# Editing a helical minibinder against a TfoX/Sxy family protein

The site on this TfoX/Sxy family protein, from a Deltaproteobacteria bacterium, poses a mixed chemical problem. Methionines and aromatic rings lie among lysines and arginines, spread over strands and loops, so a binder must cover nonpolar surface while accommodating nearby positive charge.

Target sequence: MSHLDEGVVGRYALPGSDHTAWKPAPPDLVSLFDRVVPADPAVERRKMFGYPAVFVKGHMFAGLHEDRLVLRLGGDALAEVKQRGAQDFEPMPGRPMKGWVVVPRDVLADVGLTGRWITRALRHVSQMPPKVKRPKAKKTATRRPR

Starting binder, 66 residues: GPMTEEEFQEFMRRRFPREYERFERRERRRRRRTGEEEGEAAQRAFSRFMERMIDLEIELNDRLFQ

Computed backbone of the complex, before any changes:
Amino acid sequence: MSHLDEGVVGRYALPGSDHTAWKPAPPDLVSLFDRVVPADPAVERRKMFGYPAVFVKGHMFAGLHEDRLVLRLGGDALAEVKQRGAQDFEPMPGRPMKGWVVVPRDVLADVGLTGRWITRALRHVSQMPPKVKRPKAKKTATRRPR
Amino acid sequence: GPMTEEEFQEFMRRRFPREYERFERRERRRRRRTGEEEGEAAQRAFSRFMERMIDLEIELNDRLFQ
């Protein structure tokens, strides 16, 4: 019998020590996302913090976060989607990511419309220069202690 | 429910300590220089931080699943 079952667990059961990744996306939303992602060969599917996400030229243009679908847009498309009720995407409360919005529920209810908005995000981000991979640091992090 | 601010900060400090520390340091410098807590500059800084986090997560996943 292990004495670790109660006492040690109790001392490690601090709120901060139980911090986990973001809550998984609902299966229905994952299925919707899989259906609406463009079949363009330039689109790369990845997992980001456990969520499905899509990239073009190394830039993310759409993905899931918790129970939300988020898109990267700019210019007129960004203004238009906000007029349809989209709000800024805030991965942390009060901290919006510039150009990122949450797809409104009435758009999500329309698979075709959702797909058209994701395609607009693809077009927007496709105009960016390809992302250059960052090299790893070649030397120790610092010559002096922090 | 959604991750709280405190949970987000702790997650970033544990998973990406160097990038989180760098972001916090840059934000303290910007705030001292401008006096602004929020606004367009703060939004741009947070967006750059999140873009860096996305890059690091890709690199981590590529190494784990190679």

All structures and binding outcomes here are computed rather than measured. Each candidate is made from the parent sequence, the best design up to that point, and edited positions always belong to the binder.

## Candidate 1

When P to N at position 2, R to E at position 15 and F to Y at position 46 are applied, binding is predicted to weaken greatly. In the parent sequence, P2 and R15 only graze the target, whereas F46 rests against target P91, M92, R95 and M97. A hydroxyl may suit that largely nonpolar patch poorly, but the candidate cannot be placed reliably and no edit can be blamed alone.

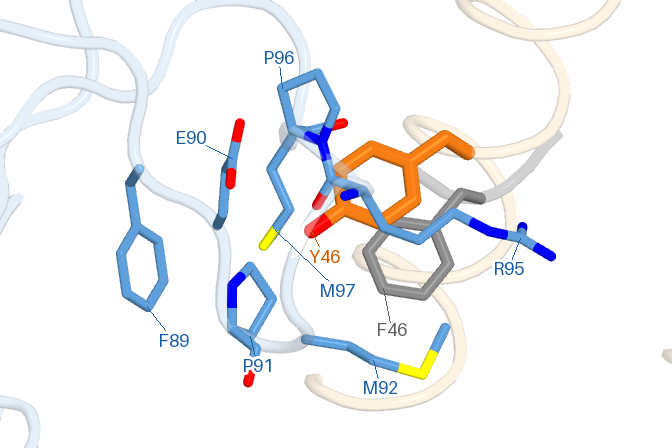
F to Y at position 46, overlaid on the parent pose near target P91, M92, R95 and M97, with the old side chain gray, the new one orange and target residues blue. Dashes in these pictures mark polar contacts in a single prediction; the discussion ignores those that don't recur across predictions.

## Candidate 2

The binder bearing E to I at position 57 is predicted to engage the target far less tightly than the parent sequence. Binder E57, in helix 3, lies along target M48 and F49 and hydrogen-bonds to the F49 backbone. No dependable pose emerges with isoleucine, whose shorter, branched side chain may be unable to reproduce that fit.

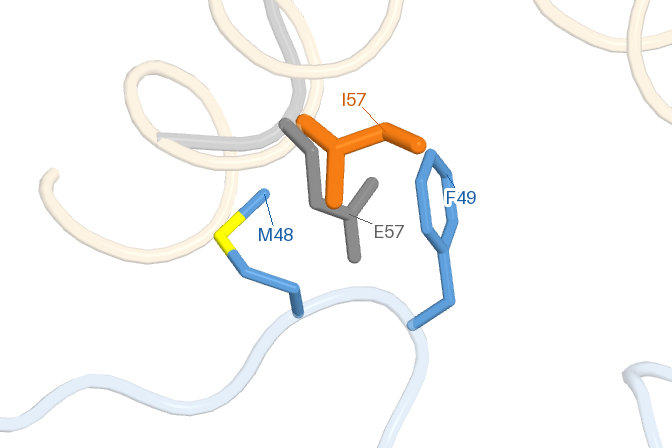
E to I at position 57, overlaid on the parent pose beside target M48 and F49.

## Candidate 3

With M to I at position 3, modelled binding seems about as strong as before. Methionine touches target A21 and W22; isoleucine keeps W22 as the pose shifts. The exact packing here appears unimportant, and the edit is not retained.

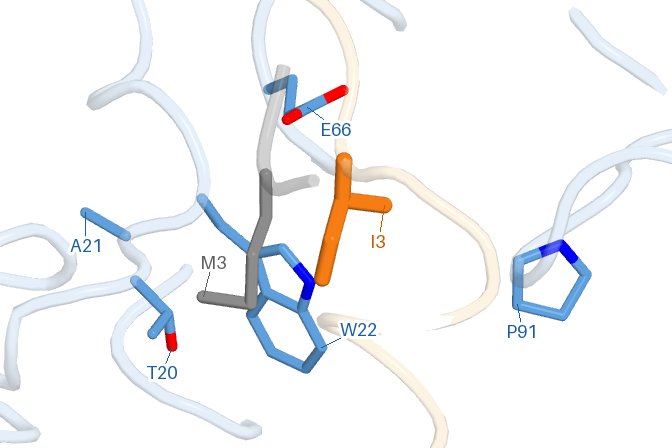
M to I at position 3, near target A21 and W22.

## Candidate 4

Changing F to M at position 11 is expected to leave a roughly equivalent binder. The ring contacts target A21, W22 and F49, while methionine reaches only W22. A flexible nonpolar side chain apparently suffices, but the parent sequence keeps F11.

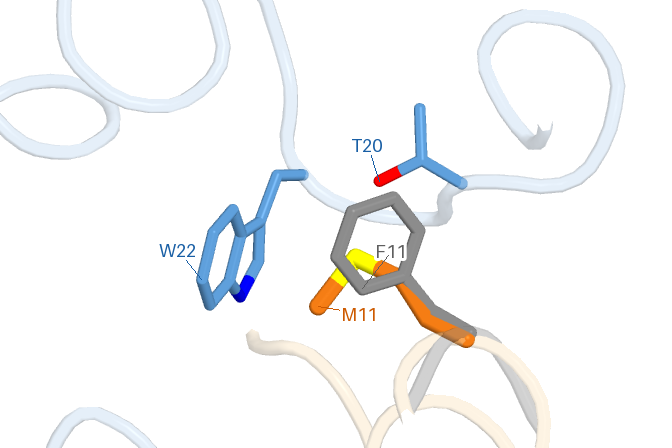
F to M at position 11 near target T20 and W22, with the old binder overlaid on the new pose.

## Candidate 5

For E to R at position 10 with N to Q at position 61, the prediction is a gain in affinity. Position 10 makes no stable contact in either form. Binder Q61 preserves the hydrogen bond to the target K47 backbone and adds one to target R46, plausibly through its extra methylene, although the edits are not tested separately.

Elsewhere, binder I54 gains target M60, binder F46 leaves target M92, and binder E57 loses its backbone hydrogen bond to target F49, which therefore seems dispensable. Both edits are carried forward.

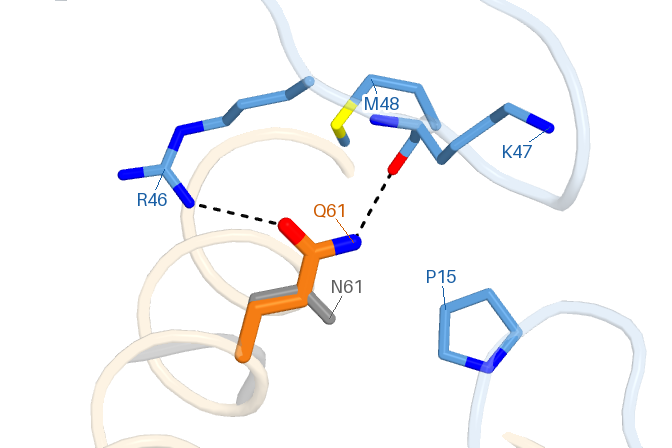
N to Q at position 61 near target R46 and K47, with the old binder overlaid on the new pose.

## Candidate 6

When E to N at position 57 is applied, binding is expected to weaken. Asparagine still meets target M48 but no longer F49, and binder Q61 loses its hydrogen bond to target R46. Together with the isoleucine result, this suggests that glutamate's reach matters, perhaps along with its charge. E57 stays.

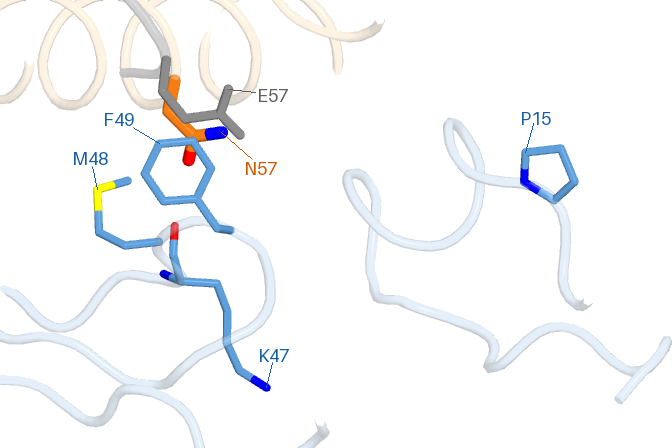
E to N at position 57, near target K47, M48 and F49.

## Candidate 7

The binder bearing S to D at position 47 has lower predicted affinity than the parent sequence. Serine hydrogen-bonds to the target K98 backbone, whereas aspartate merely brushes target P96, M97 and K98. Binder F46 also loses target M97, and new backbone hydrogen bonds from binder Q43 and E57 do not compensate. A small hydroxyl probably fits this loop better than a carboxylate, and S47 is kept.

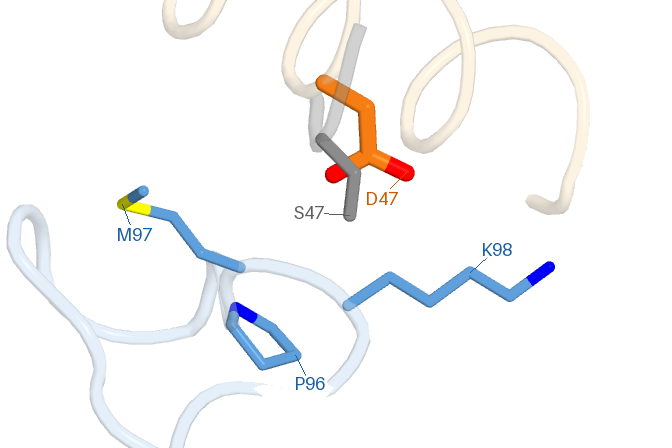
S to D at position 47, beside target P96, M97 and K98.

## Candidate 8

With G to Y at position 1, computed binding appears essentially unchanged. Glycine scarcely reaches target K23 and E66, while tyrosine lies against both and D67. Added contact at a presumably mobile terminus seems to be worth little, and the edit is dropped.

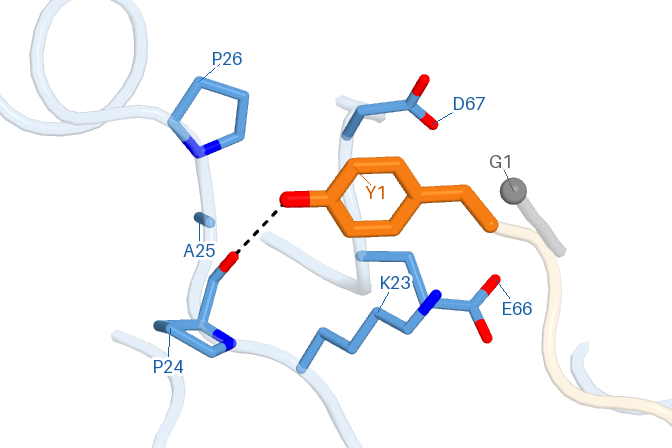
G to Y at position 1, near target K23, E66 and D67.

## Candidate 9

Introducing R to F at position 15, M to L at position 50 and Q to R at position 66 is predicted to leave a much weaker binder. In the parent sequence, R15 now hydrogen-bonds to the backbone of target A13 and L14, binder M50 meets target M97, and binder Q66 has no steady partner. Phenylalanine cannot supply those bonds, and leucine reshapes a methionine contact. Either could matter, but the candidate lacks a reliable pose and the cause is unresolved.

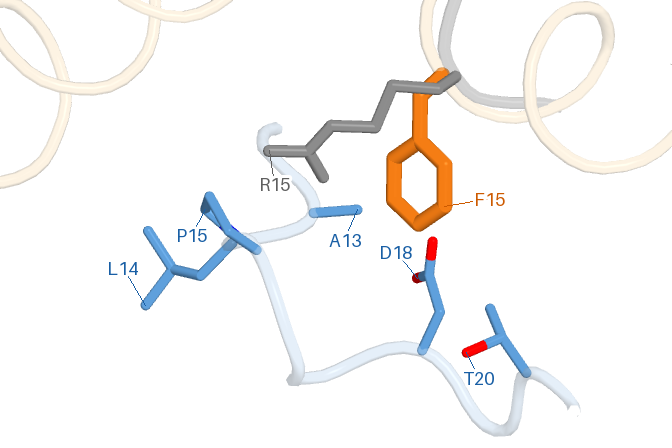
R to F at position 15, overlaid on the parent pose near target A13 and L14.

## Candidate 10

For L to F at position 64, the prediction is no real difference in affinity. Leucine contacts target L14, and phenylalanine extends to target V9 as well. This nonpolar patch seems to accept either, and L64 remains.

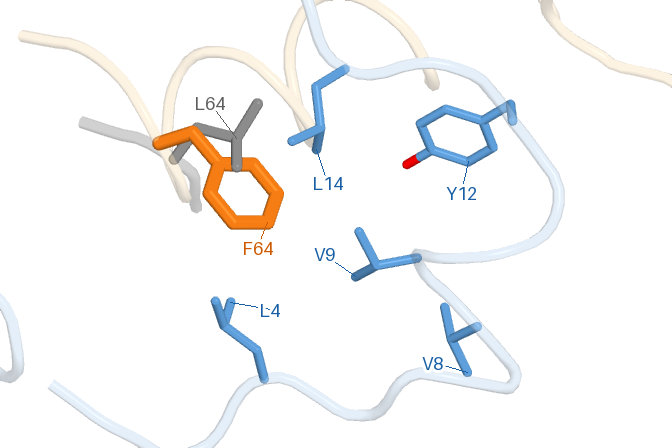
L to F at position 64, near target V9 and L14.

## Candidate 11

When E to I at position 27 is applied, predicted binding weakens. Binder E27, in helix 2, only skims target R95, and isoleucine has no persistent partner. These contacts do little to explain the loss, and the edit is discarded.

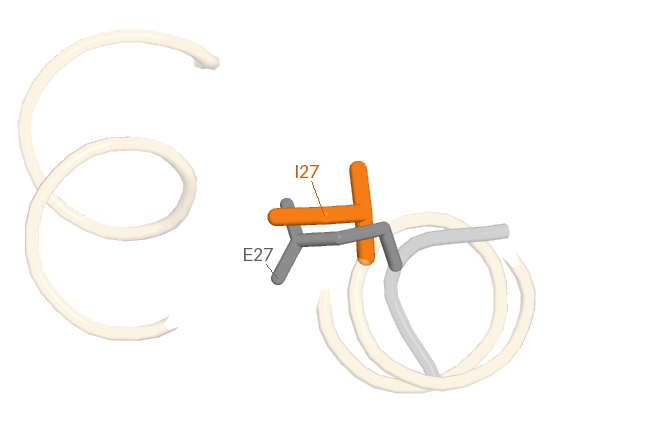
E to I at position 27, with the old binder overlaid on the new pose and no target residue close enough to draw.

## Candidate 12

The binder bearing E to A at position 7 is predicted to engage the target more tightly than the parent sequence. Glutamate lies against target A21; alanine makes no steady contact, while binder I54 gains target F49. Alanine may stabilize helix 1 or spare a charge from partial burial. The edit is carried forward.

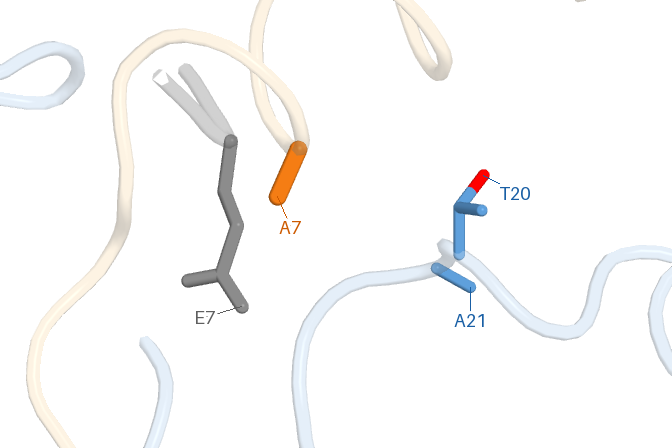
E to A at position 7, near target T20 and A21.

## Candidate 13

With G to S at position 1, D to F at position 55 and L to M at position 56, modelled binding appears far weaker. Of the original residues, only D55 has a steady partner, forming a salt bridge with target K131. Losing that charge pair is a plausible cause, but the edits are confounded and no trustworthy pose results.

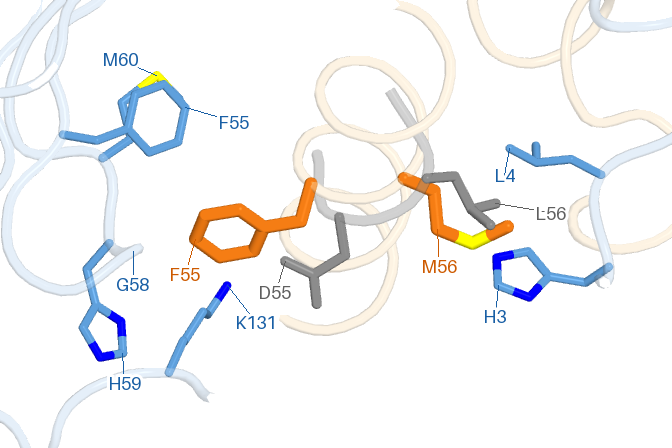
D to F at position 55 and L to M at position 56, overlaid on the parent pose near target F55, M60 and K131.

## Candidate 14

Changing M to S at position 3 is expected to give a stronger binder. Methionine's contacts with target W22 and E66 disappear, and serine forms no stable replacement. However, binder T4 now touches and hydrogen-bonds to target E66, and binder A7 meets target W22. Removing bulk may let these neighbours settle closer. S3 joins the parent sequence.

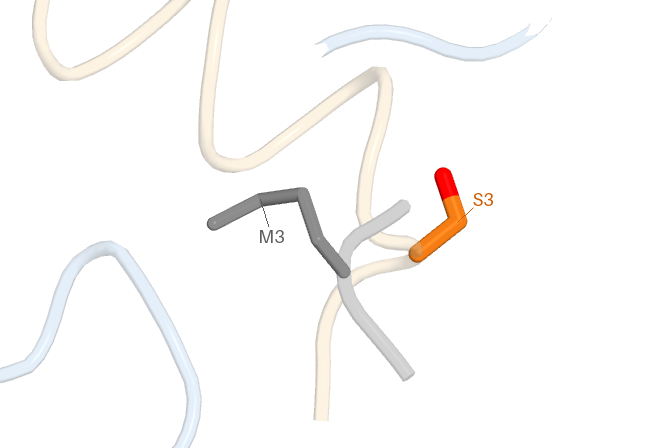
M to S at position 3, with the old binder overlaid on the new pose and no target residue close enough to draw.

## Candidate 15

For E to M at position 27, the prediction is about equal affinity. Glutamate has no steady contact here and methionine just grazes target R95, while binder T4 and L64 lose packing against target E66 and L14, respectively. The charge thus seems dispensable, so isoleucine's earlier cost may reflect β-branching within a helix. The edit is not retained.

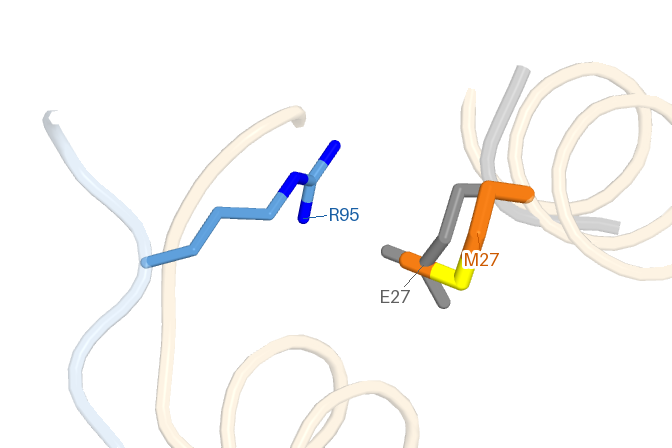
E to M at position 27, near target R95.

## Candidate 16

When T to A at position 4, E to R at position 6 and I to V at position 58 are applied, binding is predicted to strengthen. Binder A4 keeps target P93 but gives up E66, and previously unengaged position 6 now brushes target T20. Valine contacts target R46, M48 and F55, as isoleucine does.

The pose shifts, and packing is lost between binder E5, A7 and Q61 and target P93, W22 and P15, respectively. The contacts do not explain the gain, and no single edit can be credited. All three are kept.

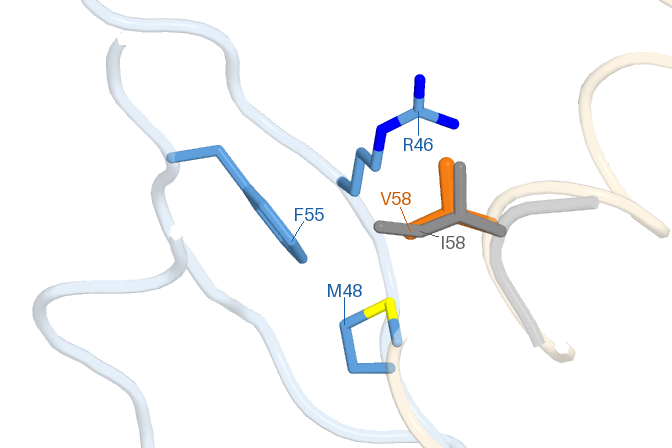
I to V at position 58, against target R46, M48 and F55.

## The resulting design and what the target favors

Candidate 16 is the best overall, with a confidently modelled interface and far stronger predicted binding than the starting binder.

Final sequence: GPSAERAFQRFMRRRFPREYERFERRERRRRRRTGEEEGEAAQRAFSRFMERMIDLEVELQDRLFQ

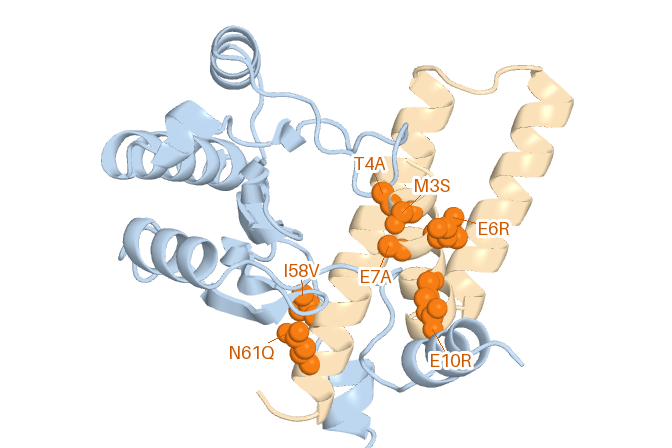
The final complex, with the target pale blue, the binder pale orange and side chains that differ from the start as orange spheres.

The predictions favor a nonpolar core carried mainly by helix 3. Binder F46 and M50 cover the loop around target M97, while binder I54 and V58 cover target M48 and F55. From helix 1, binder F8 and F11 meet target W22, with methionine tolerated at position 11. Positions 8 and 54 are never edited, so their roles rest on modelled contacts alone.

Around this core, the favored design pairs binder E51, D55, E59 and D62 with target R72, K131, R134 and R46, respectively. The predictions also favor a small hydroxyl at binder position 47, glutamate at 57, small residues at 3 and 7 and, less certainly, a long amide at 61.

They disfavor aspartate at binder position 47, isoleucine or asparagine at 57, and isoleucine at 27. Edits at 15, 46, 50 and 55 warrant caution, although their predicted losses arise only in combinations. Larger aromatic residues at peripheral positions 1 and 64 add contact without improving predicted affinity.